# Binder edits against a CheW-like protein

The target was a CheW-like domain-containing protein from Prochlorothrix hollandica.

Target sequence: MTTAANASPRALSPASTYPQDFREQFLSCSLGSRTAILLPVIQLIEILNISPDQITPIPHLPSWVRGVYNWRGEVLWIVDLARLLGIESEPLAQRAAPLVSPALANSQVVVLQGQPVTGTGTWATLAVLVDQVGDLEWCAADTIQSPPAAAFTPTLARFLQGYWLKGNGDVFLCLSVETIFAAMPQANLA

Starting minibinder sequence: MDEEVEKVVKEYELSPSVSVEEVLEDPDGNRLEIYYFKDKDGRNVIVILQRFKDGSKRVYVLKENR

Predicted complex (target, then binder):
């Protein structure tokens, strides 16, 4: 009846096709003195500041598994992201001294959402330890470039979605969260 | 329930919250078993039992953090 027969196509709205409509938001983080990474905000659940003594190391796991944390009654695995990627972390003694005692210094971790866990109605979760959490960055998908084969170590290259060159010349490594999850030892649910 | 976990349950006066046993096997064939409890104050307590191939065990108690 009212087929809303705007029978002619309405004029296309240029605003709906602007690059900002295709941009995705990323959280920047630093690893070591020279490495900036990007993690997609759509897969970010939470940023935690936790004391190192709240992370329980579990021996005989890969070296980049920092340990476990009781996150709201659930086990949260903490990955040492710099170690996973093969990036040297800045020695603690060379960081700017905190205004409070070292016993009160906390670590920053980013809690990530993975794929749904089949049969549970829940999502896989994992946290990555970073040196510093930085700013949010808006990246158009077509500005994220494929990593050149020789530009990065094989260890790092396994985890790259690509890299992003900001207008000011800063370089960010866009990480694939899926590959980070895939690096974890496989769990068998009872 | 393993005797090492039973010792922790008794020591910390724990009660089951959701009895989900998660088992993870590391590359060396060792196992992690994860148990979920609450203490007498209603806080979440996670107990992890690590079993090694040689039969030895370690127990970890993860109290709820804020």
């Amino acid at each position: 009846m009212t087929t809303a027969a705007n029978a002619s196509p309405r004029a296309l709205s240029p605003a709906s096709t602007y690059p900002q409509d295709f941009r995705e938001q990323f959280l920047s983080c630093s690893l070591g003195s020279r490495t900036a990474i990007l993690l997609p905000v759509i897969q970010l659940i939470e940023i935690l500041n936790i004391s190192p003594d709240q992370i329980t190391p579990i021996p005989h796991l890969p070296s980049w598994v920092r340990g476990v944390y009781n996150w709201r009654g659930e086990v949260l695995w903490i990955v040492d992201l710099a170690r996973l990627l093969g990036i040297e972390s800045e020695p603690l003694a060379q960081r700017a001294a905190p205004l409070v005692s070292p016993a009160l210094a906390n670590s920053q971790v980013v809690v990530l959402q993975g794929q749904p866990v089949t049969g549970t109605g829940t999502w896989a979760t994992l946290a990555v330890l970073v040196d510093q959490v930085g700013d949010l960055e808006w990246c158009a998908a077509d500005t994220i470039q494929s990593p050149p084969a020789a530009a990065f170590t094989p260890t790092l290259a396994r985890f790259l979605q690509g890299y992003w060159l900001k207008g000011n010349g800063d370089v960010f490594l866009c990480l694939s969260v899926e590959t980070i999850f895939a690096a974890m030892p496989q769990a068998n649910l009872a | 329930m393993d005797e090492e976990v039973e010792k922790v349950v008794k020591e910390y006066e724990l009660s089951p919250s959701v009895s989900v046993e998660e088992v993870l096997e590391d590359p060396d064939g060792n196992r992690l078993e994860i148990y979920y409890f609450k203490d007498k104050d209603g806080r979440n307590v996670i107990v992890i039992l690590q079993r090694f191939k040689d039969g030895s065990k370690r127990v970890y108690v993860l109290k709820e953090n804020r």

Every structure and binding effect described here was predicted by computation, and none was measured.

## 1. L24E

In our computational screen, L24E was predicted to weaken binding. L24, on the binder's first strand, had rested against target P185, whereas the glutamate only grazed target Q186 and N188. A charged side chain was probably a poor replacement for leucine beside the nonpolar proline ring. The starting design remained the parent sequence.

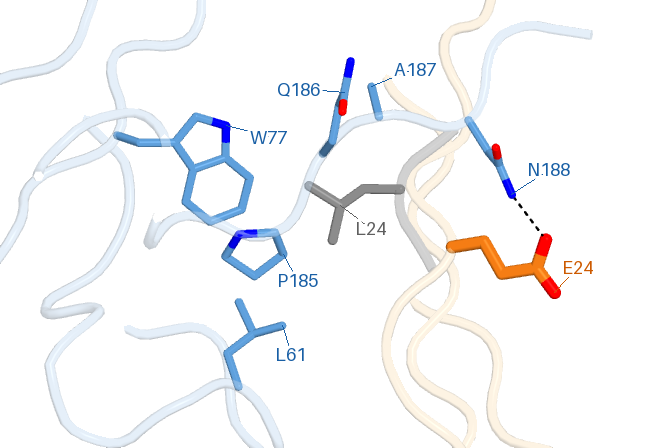
L24E near target W77, P185, Q186 and N188, with the old side chain in gray, the new one in orange and target residues in blue. Here and below, any dashes link polar atoms that lie close in one sampled model; the description keeps to bonds found in a majority of the models.

## 2. I46K and K63H

The variant with I46K and K63H was predicted to bind far less strongly than the parent sequence. I46, on the binder's third strand, had lain across target N70, G73, E74 and V75, while K63, on its fourth, only brushed target N70.

The variant could not be placed reliably on the target, so its contacts were unknown. Putting a charge into the closely fitted isoleucine site seemed the likelier cause, although the edits were not separated. Neither was kept.

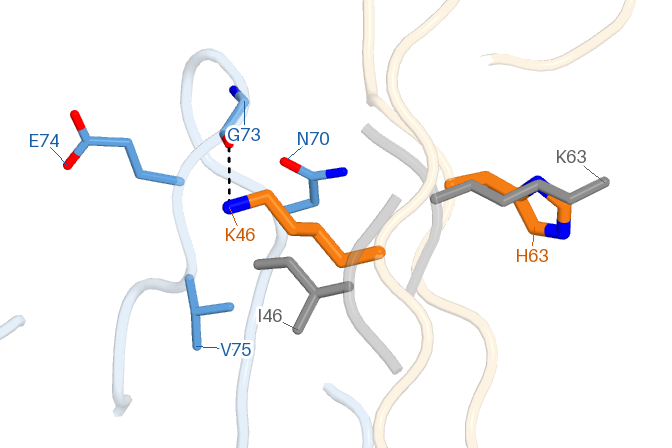
I46K and K63H with target N70, G73, E74 and V75.

## 3. R66Q

Carrying R66Q, the binder was essentially unchanged in predicted binding relative to the parent sequence. Neither arginine nor glutamine made a lasting contact with the target from this position at the end of the binder's terminal loop, which probably explained why losing the charge mattered so little. R66 stayed.

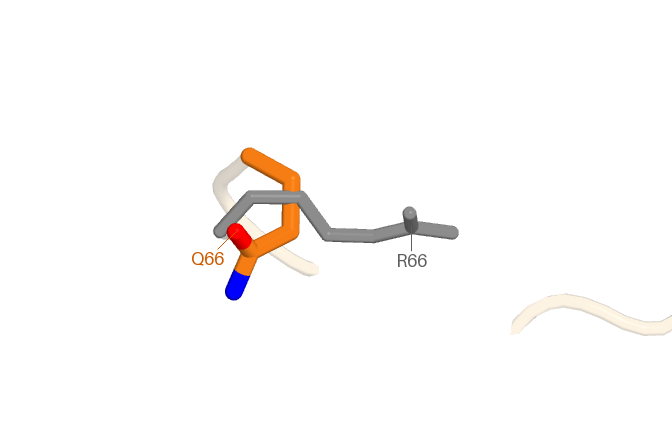
R66Q, with the old binder laid onto the new pose and no target residue near enough to draw.

## 4. L24N and Y36E

Our model suggested that L24N with Y36E hindered recognition of the target. Binder L24 had leaned on target P185, and Y36, on the binder's second strand, had lightly touched target G73, E74 and V75. The variant docked differently, with its N24 making a backbone hydrogen bond to target N70 and its E36 a hydrogen bond to target H60.

These bonds belonged to another binding arrangement, so they could not be read as additions to the original interface. Replacing two largely nonpolar side chains with polar ones may have undermined the original fit. Both edits were dropped.

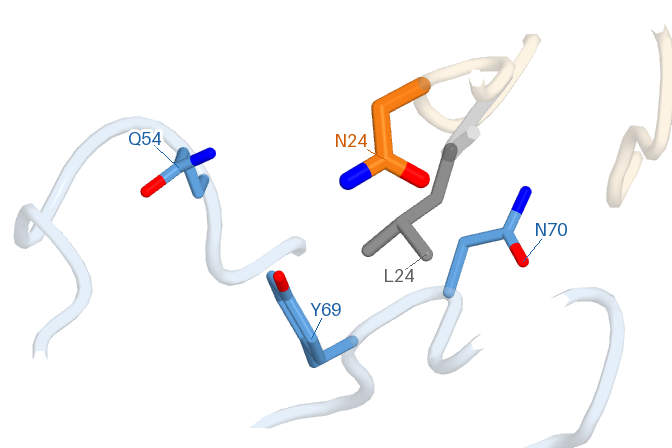
L24N near target Q54, Y69 and N70, with the old binder laid onto the new pose.

## 5. E25F and I34A

In our screen, E25F with I34A was predicted to strengthen binding. E25, on the binder's first strand, had made no consistent target contact, but phenylalanine settled against target L61 and P185. On the second strand, shortening I34 to alanine gave up most of its contact with target V75, and binder L24 now reached that valine.

The aromatic ring plausibly covered an unused hydrophobic patch, while alanine may have made room for L24. Neither edit was tested alone, so the credit belonged to the pair. Both entered the parent sequence.

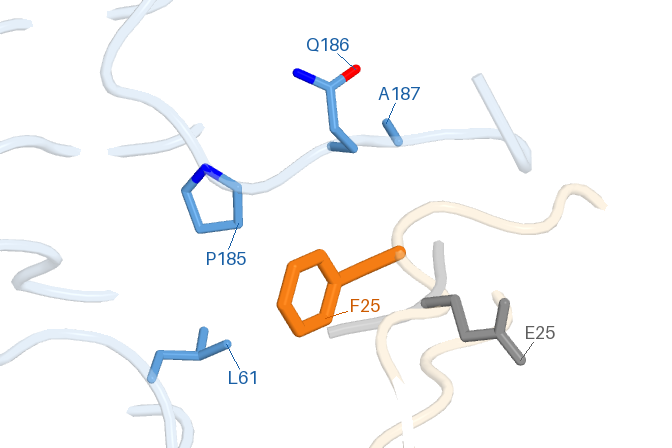
E25F near target L61, P185, Q186 and A187, with the old binder laid onto the new pose.

## 6. Y60A

The Y60A variant was expected to bind less strongly than the parent sequence. Y60, on the binder's fourth strand, had covered T56, I58 and P59 in a target loop. Alanine retained only a faint contact with target T56. A methyl group was presumably too small to cover the surface that the ring had buried, and the tyrosine was retained.

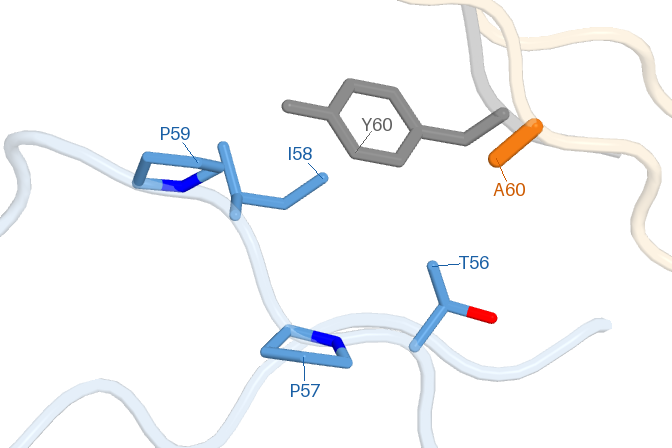
Y60A beside target T56, P57, I58 and P59.

## 7. I48T

With I48T, the binder was severely impaired in predicted binding compared with the parent sequence. I48, on its third strand, had only skimmed target I58 and V75, yet the variant had no dependable docking arrangement.

Those light contacts did not explain so large a loss. Threonine keeps isoleucine's branching but is smaller and more polar, so it may have disrupted the hydrophobic face or the support for neighboring side chains. The edit was discarded.

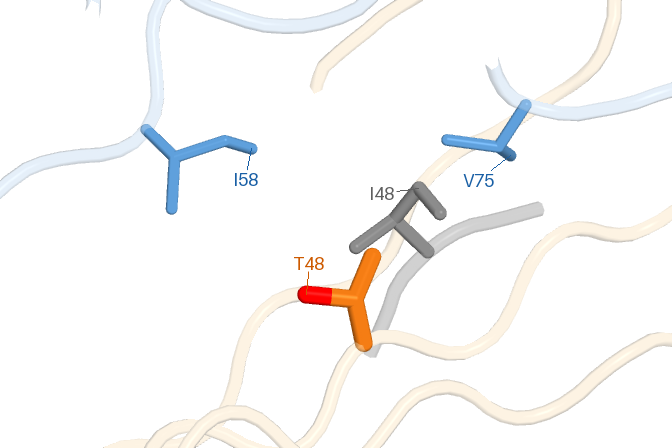
I48T with target I58 and V75.

## 8. F25W

Our model suggested that F25W had little effect on recognition of the target. Tryptophan preserved the phenylalanine's contacts with target L61 and P185 and extended to target P62. Elsewhere, binder N65 came against target Y69.

The site appeared to accept either aromatic ring, and the extra contacts brought no clear benefit. Phenylalanine may already have covered the useful part of the patch. The parent sequence kept F25.

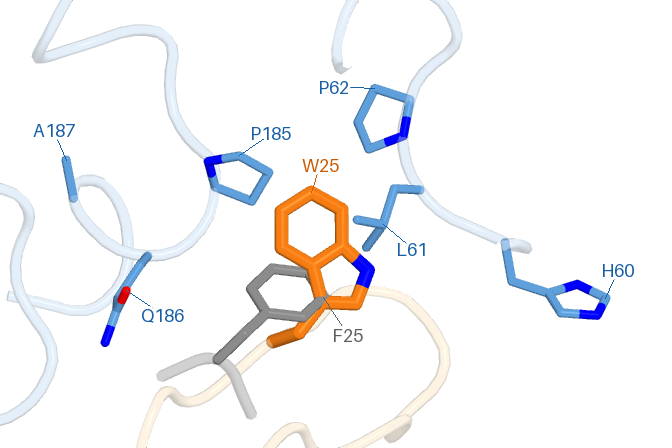
F25W near target H60, L61, P62 and P185.

## 9. E22F and A34E

In the computational screen, E22F with A34E was predicted to weaken binding. E22, on the binder's first strand, had no regular partner on the target, and phenylalanine there only grazed target A187. Binder E34 made fuller contact with target V75 than alanine had, while binder L24 lost its hold on that valine.

Exchanging a leucine contact for a charged neighbor at a hydrophobic residue was a plausible cost, though a contribution from E22F could not be excluded. Neither edit was carried forward.

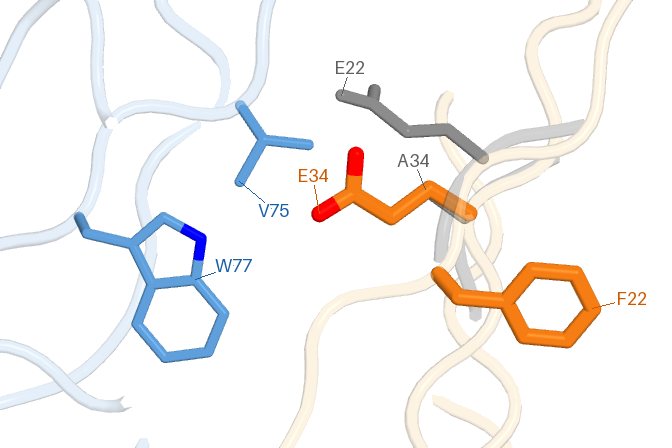
E22F and A34E with target V75 and W77, the old binder laid onto the new pose.

## 10. L62H

The L62H variant was computed to bind much more weakly than the parent sequence. L62, on the binder's fourth strand, had nestled against target T56 and V68 and made a backbone hydrogen bond to target N70. With histidine, no trustworthy bound structure emerged.

Histidine could in principle make the same backbone bond, so the trouble probably began with its rigid, polar ring fitting poorly where leucine had been. L62 was retained.

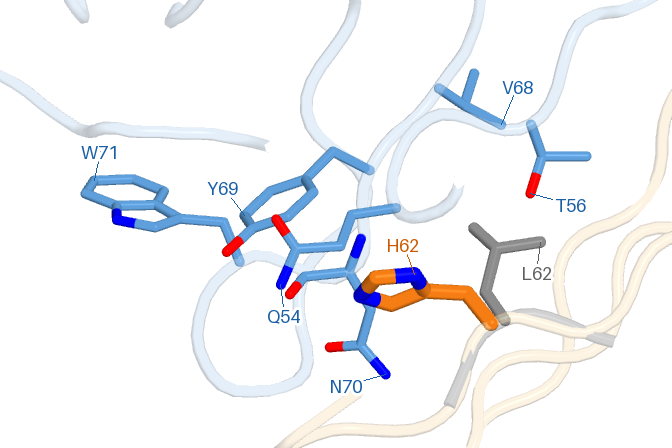
L62H near target T56, V68, Y69 and N70, with the variant laid onto the earlier design's pose.

## 11. Y60G

Carrying Y60G, the binder was greatly impaired in modelled binding relative to the parent sequence. Glycine maintained none of the tyrosine's contacts with target T56, I58 and P59. Binder F52 picked up target P59, but this did not compensate.

The loss was larger than with alanine. Glycine removes the remaining side-chain carbon and tends to destabilize strands, so a looser backbone may have compounded the missing packing. The edit was rejected.

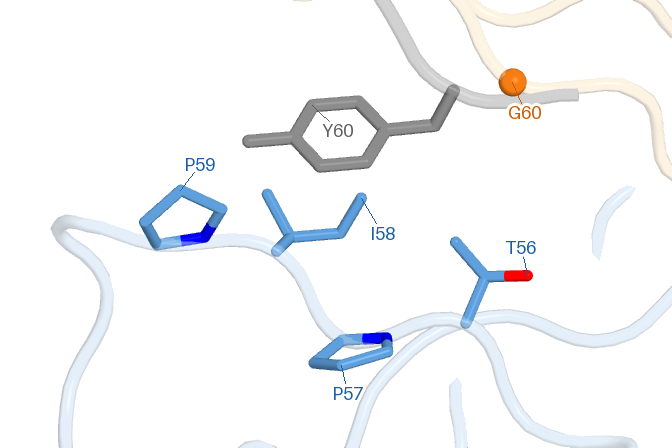
Y60G beside target T56, P57, I58 and P59.

## 12. K63V

Our model suggested that K63V enhanced recognition of the target. Lysine and valine alike made only marginal contact with target N70 from the binder's fourth strand, so the local contacts did not explain the gain. Elsewhere, binder L24 acquired a backbone hydrogen bond to target Q186.

Valine favors strand conformations and may have steadied the segment beside binder L62, subtly changing how the sheet sat on the target. K63V joined E25F and I34A in the parent sequence.

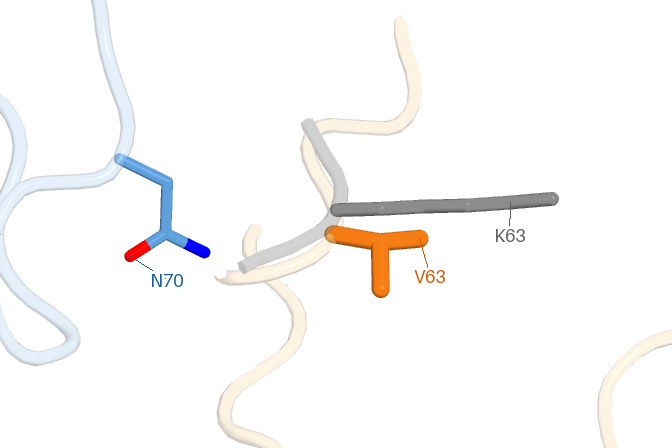
K63V next to target N70.

## 13. Y36E and I46L

In our screen, Y36E with I46L was predicted to weaken binding sharply. In this parent sequence, binder Y36 rested on target V75, whereas glutamate only brushed target G73 and E74. Binder L46 met the same target residues as isoleucine had: N70, G73, E74 and V75. Binder L24 lost target V75 and its bond to target Q186, and binder N30 lost a hydrogen bond to the backbone of target H60.

The contacts cast more suspicion on Y36E, which removed a ring from the valine and brought an acid near target E74. Leucine's different shape could also have mattered. Both edits were dropped.

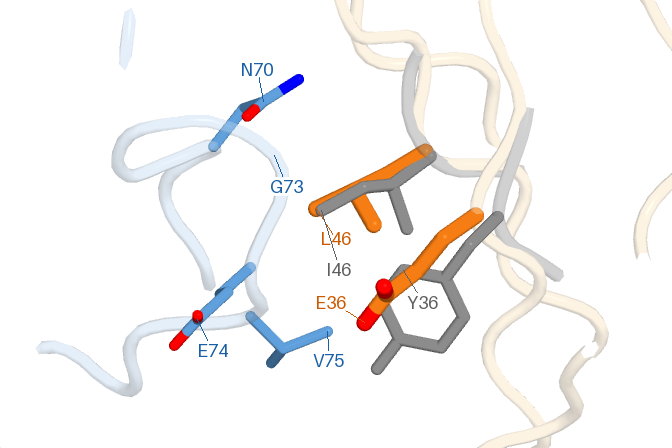
Y36E and I46L with target N70, G73, E74 and V75.

## 14. L32S

The L32S variant was expected to bind far less strongly than the parent sequence. L32, on the binder's second strand, had spanned target I58 and W77, but serine scarcely reached I58. Binder L24 again lost its contacts with target V75 and Q186, and binder N30 its bond to target H60.

A small polar residue probably left this hydrophobic site unfilled, and the wider losses suggested that leucine helped seat its neighbors too. L32 stayed.

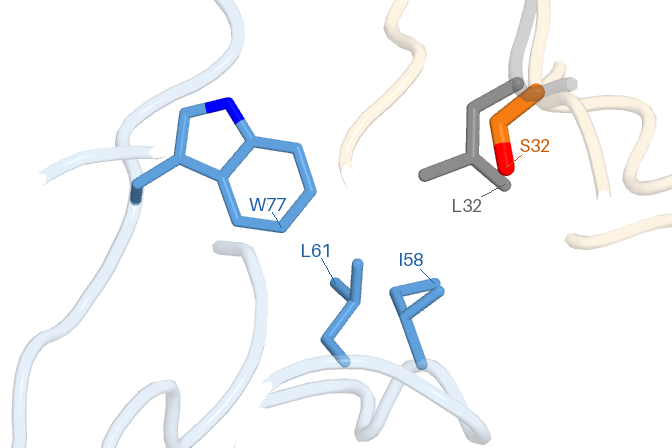
L32S near target I58, L61 and W77.

## 15. Y60E and N65K

With Y60E and N65K, the binder was impaired in predicted binding relative to the parent sequence. Binder Y60 had covered target T56 and I58, and glutamate kept only T56. In the binder's terminal loop, K65 still lay against target Q54 but lacked the hydrogen bond that asparagine had made to it.

Binder R58 gained contact with target P59, but binder I48 lost target V68, and the bonds from binder L24 and N30 to target Q186 and H60 disappeared. The result fitted the apparent need for a large nonpolar surface at binder position 60, although either edit could have contributed. Neither was adopted.

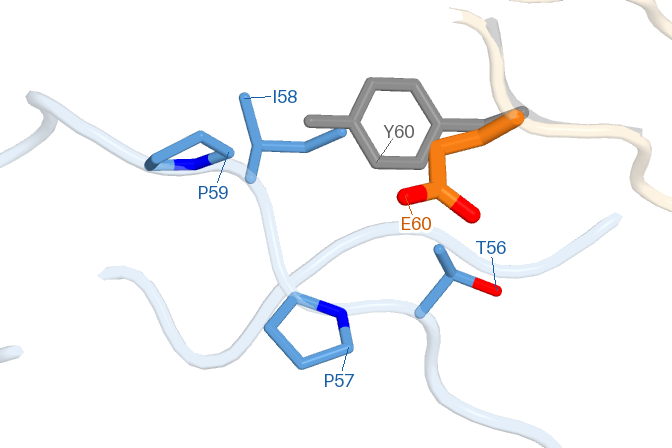
Y60E beside target T56, P57, I58 and P59.

## 16. F25T and I48Y

Our model suggested that F25T with I48Y greatly hindered recognition of the target. Binder F25 had covered target L61 and P185, and binder I48 had sat against target V68. The variant's placement was too uncertain to assign new contacts.

Threonine may have been too small for the first site and tyrosine too bulky for the second, but their effects could not be separated. The parent sequence stood.

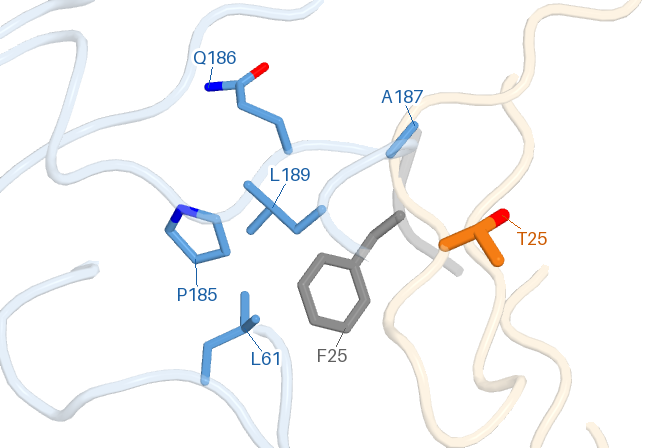
F25T near target L61, P185, Q186 and A187.

## 17. F25S and I46M

In our computational screen, F25S with I46M was predicted to weaken binding severely. Serine gave up the ring's contacts with target L61 and P185 and merely grazed target N188. Methionine kept target N70, E74 and V75 but lost G73.

Binder V23 now met target V75 and W77, and binder Y36 reached target G73, while binder L24 lost V75, W77 and its bond to Q186 on the target. This suggested that the first strand had shifted, perhaps for lack of its aromatic anchor, though the flexible methionine could have shared the blame. Neither edit was kept.

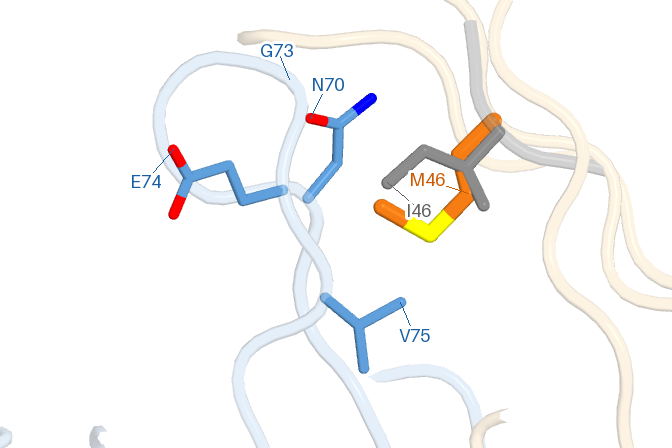
I46M with target N70, G73, E74 and V75.

## The final design and what the predictions favor

The best design overall was variant 12, carrying E25F, I34A and K63V. It was predicted to bind more strongly than the starting design, with a confidently modelled interface.

Final sequence: MDEEVEKVVKEYELSPSVSVEEVLFDPDGNRLEAYYFKDKDGRNVIVILQRFKDGSKRVYVLVENR

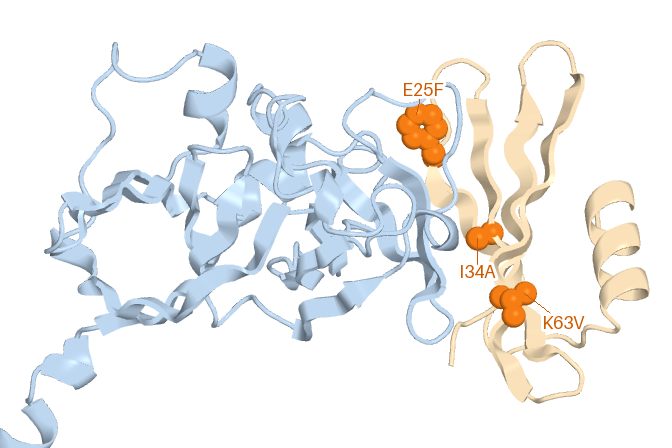
The final complex, with the target in pale blue, the binder in pale orange and the side chains changed by E25F, I34A and K63V as orange spheres.

The predictions favored a broad hydrophobic sheet face on the binder. Its aliphatic residues included L32 against target I58 and W77, I46 across target N70 and G73 to V75, I48 and L62 at target V68, and L24 at target V75 and W77. Aromatic rings suited binder position 60 over target T56 and I58, position 36 beside target V75, and position 25 over target L61 and P185, where phenylalanine and tryptophan fared alike. The evidence for positions 36 and 46 came only from paired edits.

Hydrogen bonds accompanied this packing, linking binder N44 and L62 to target N70, and binder L24, N30, Q50 and N65 to target Q186, H60, P59 and Q54, respectively. The predictions also favored strand-forming valine at binder position 63 and, in combination with F25, a small residue at 34. They argued against putting charged or small polar residues on the hydrophobic face, replacing L62 with histidine, or stripping the ring from position 60, especially down to glycine.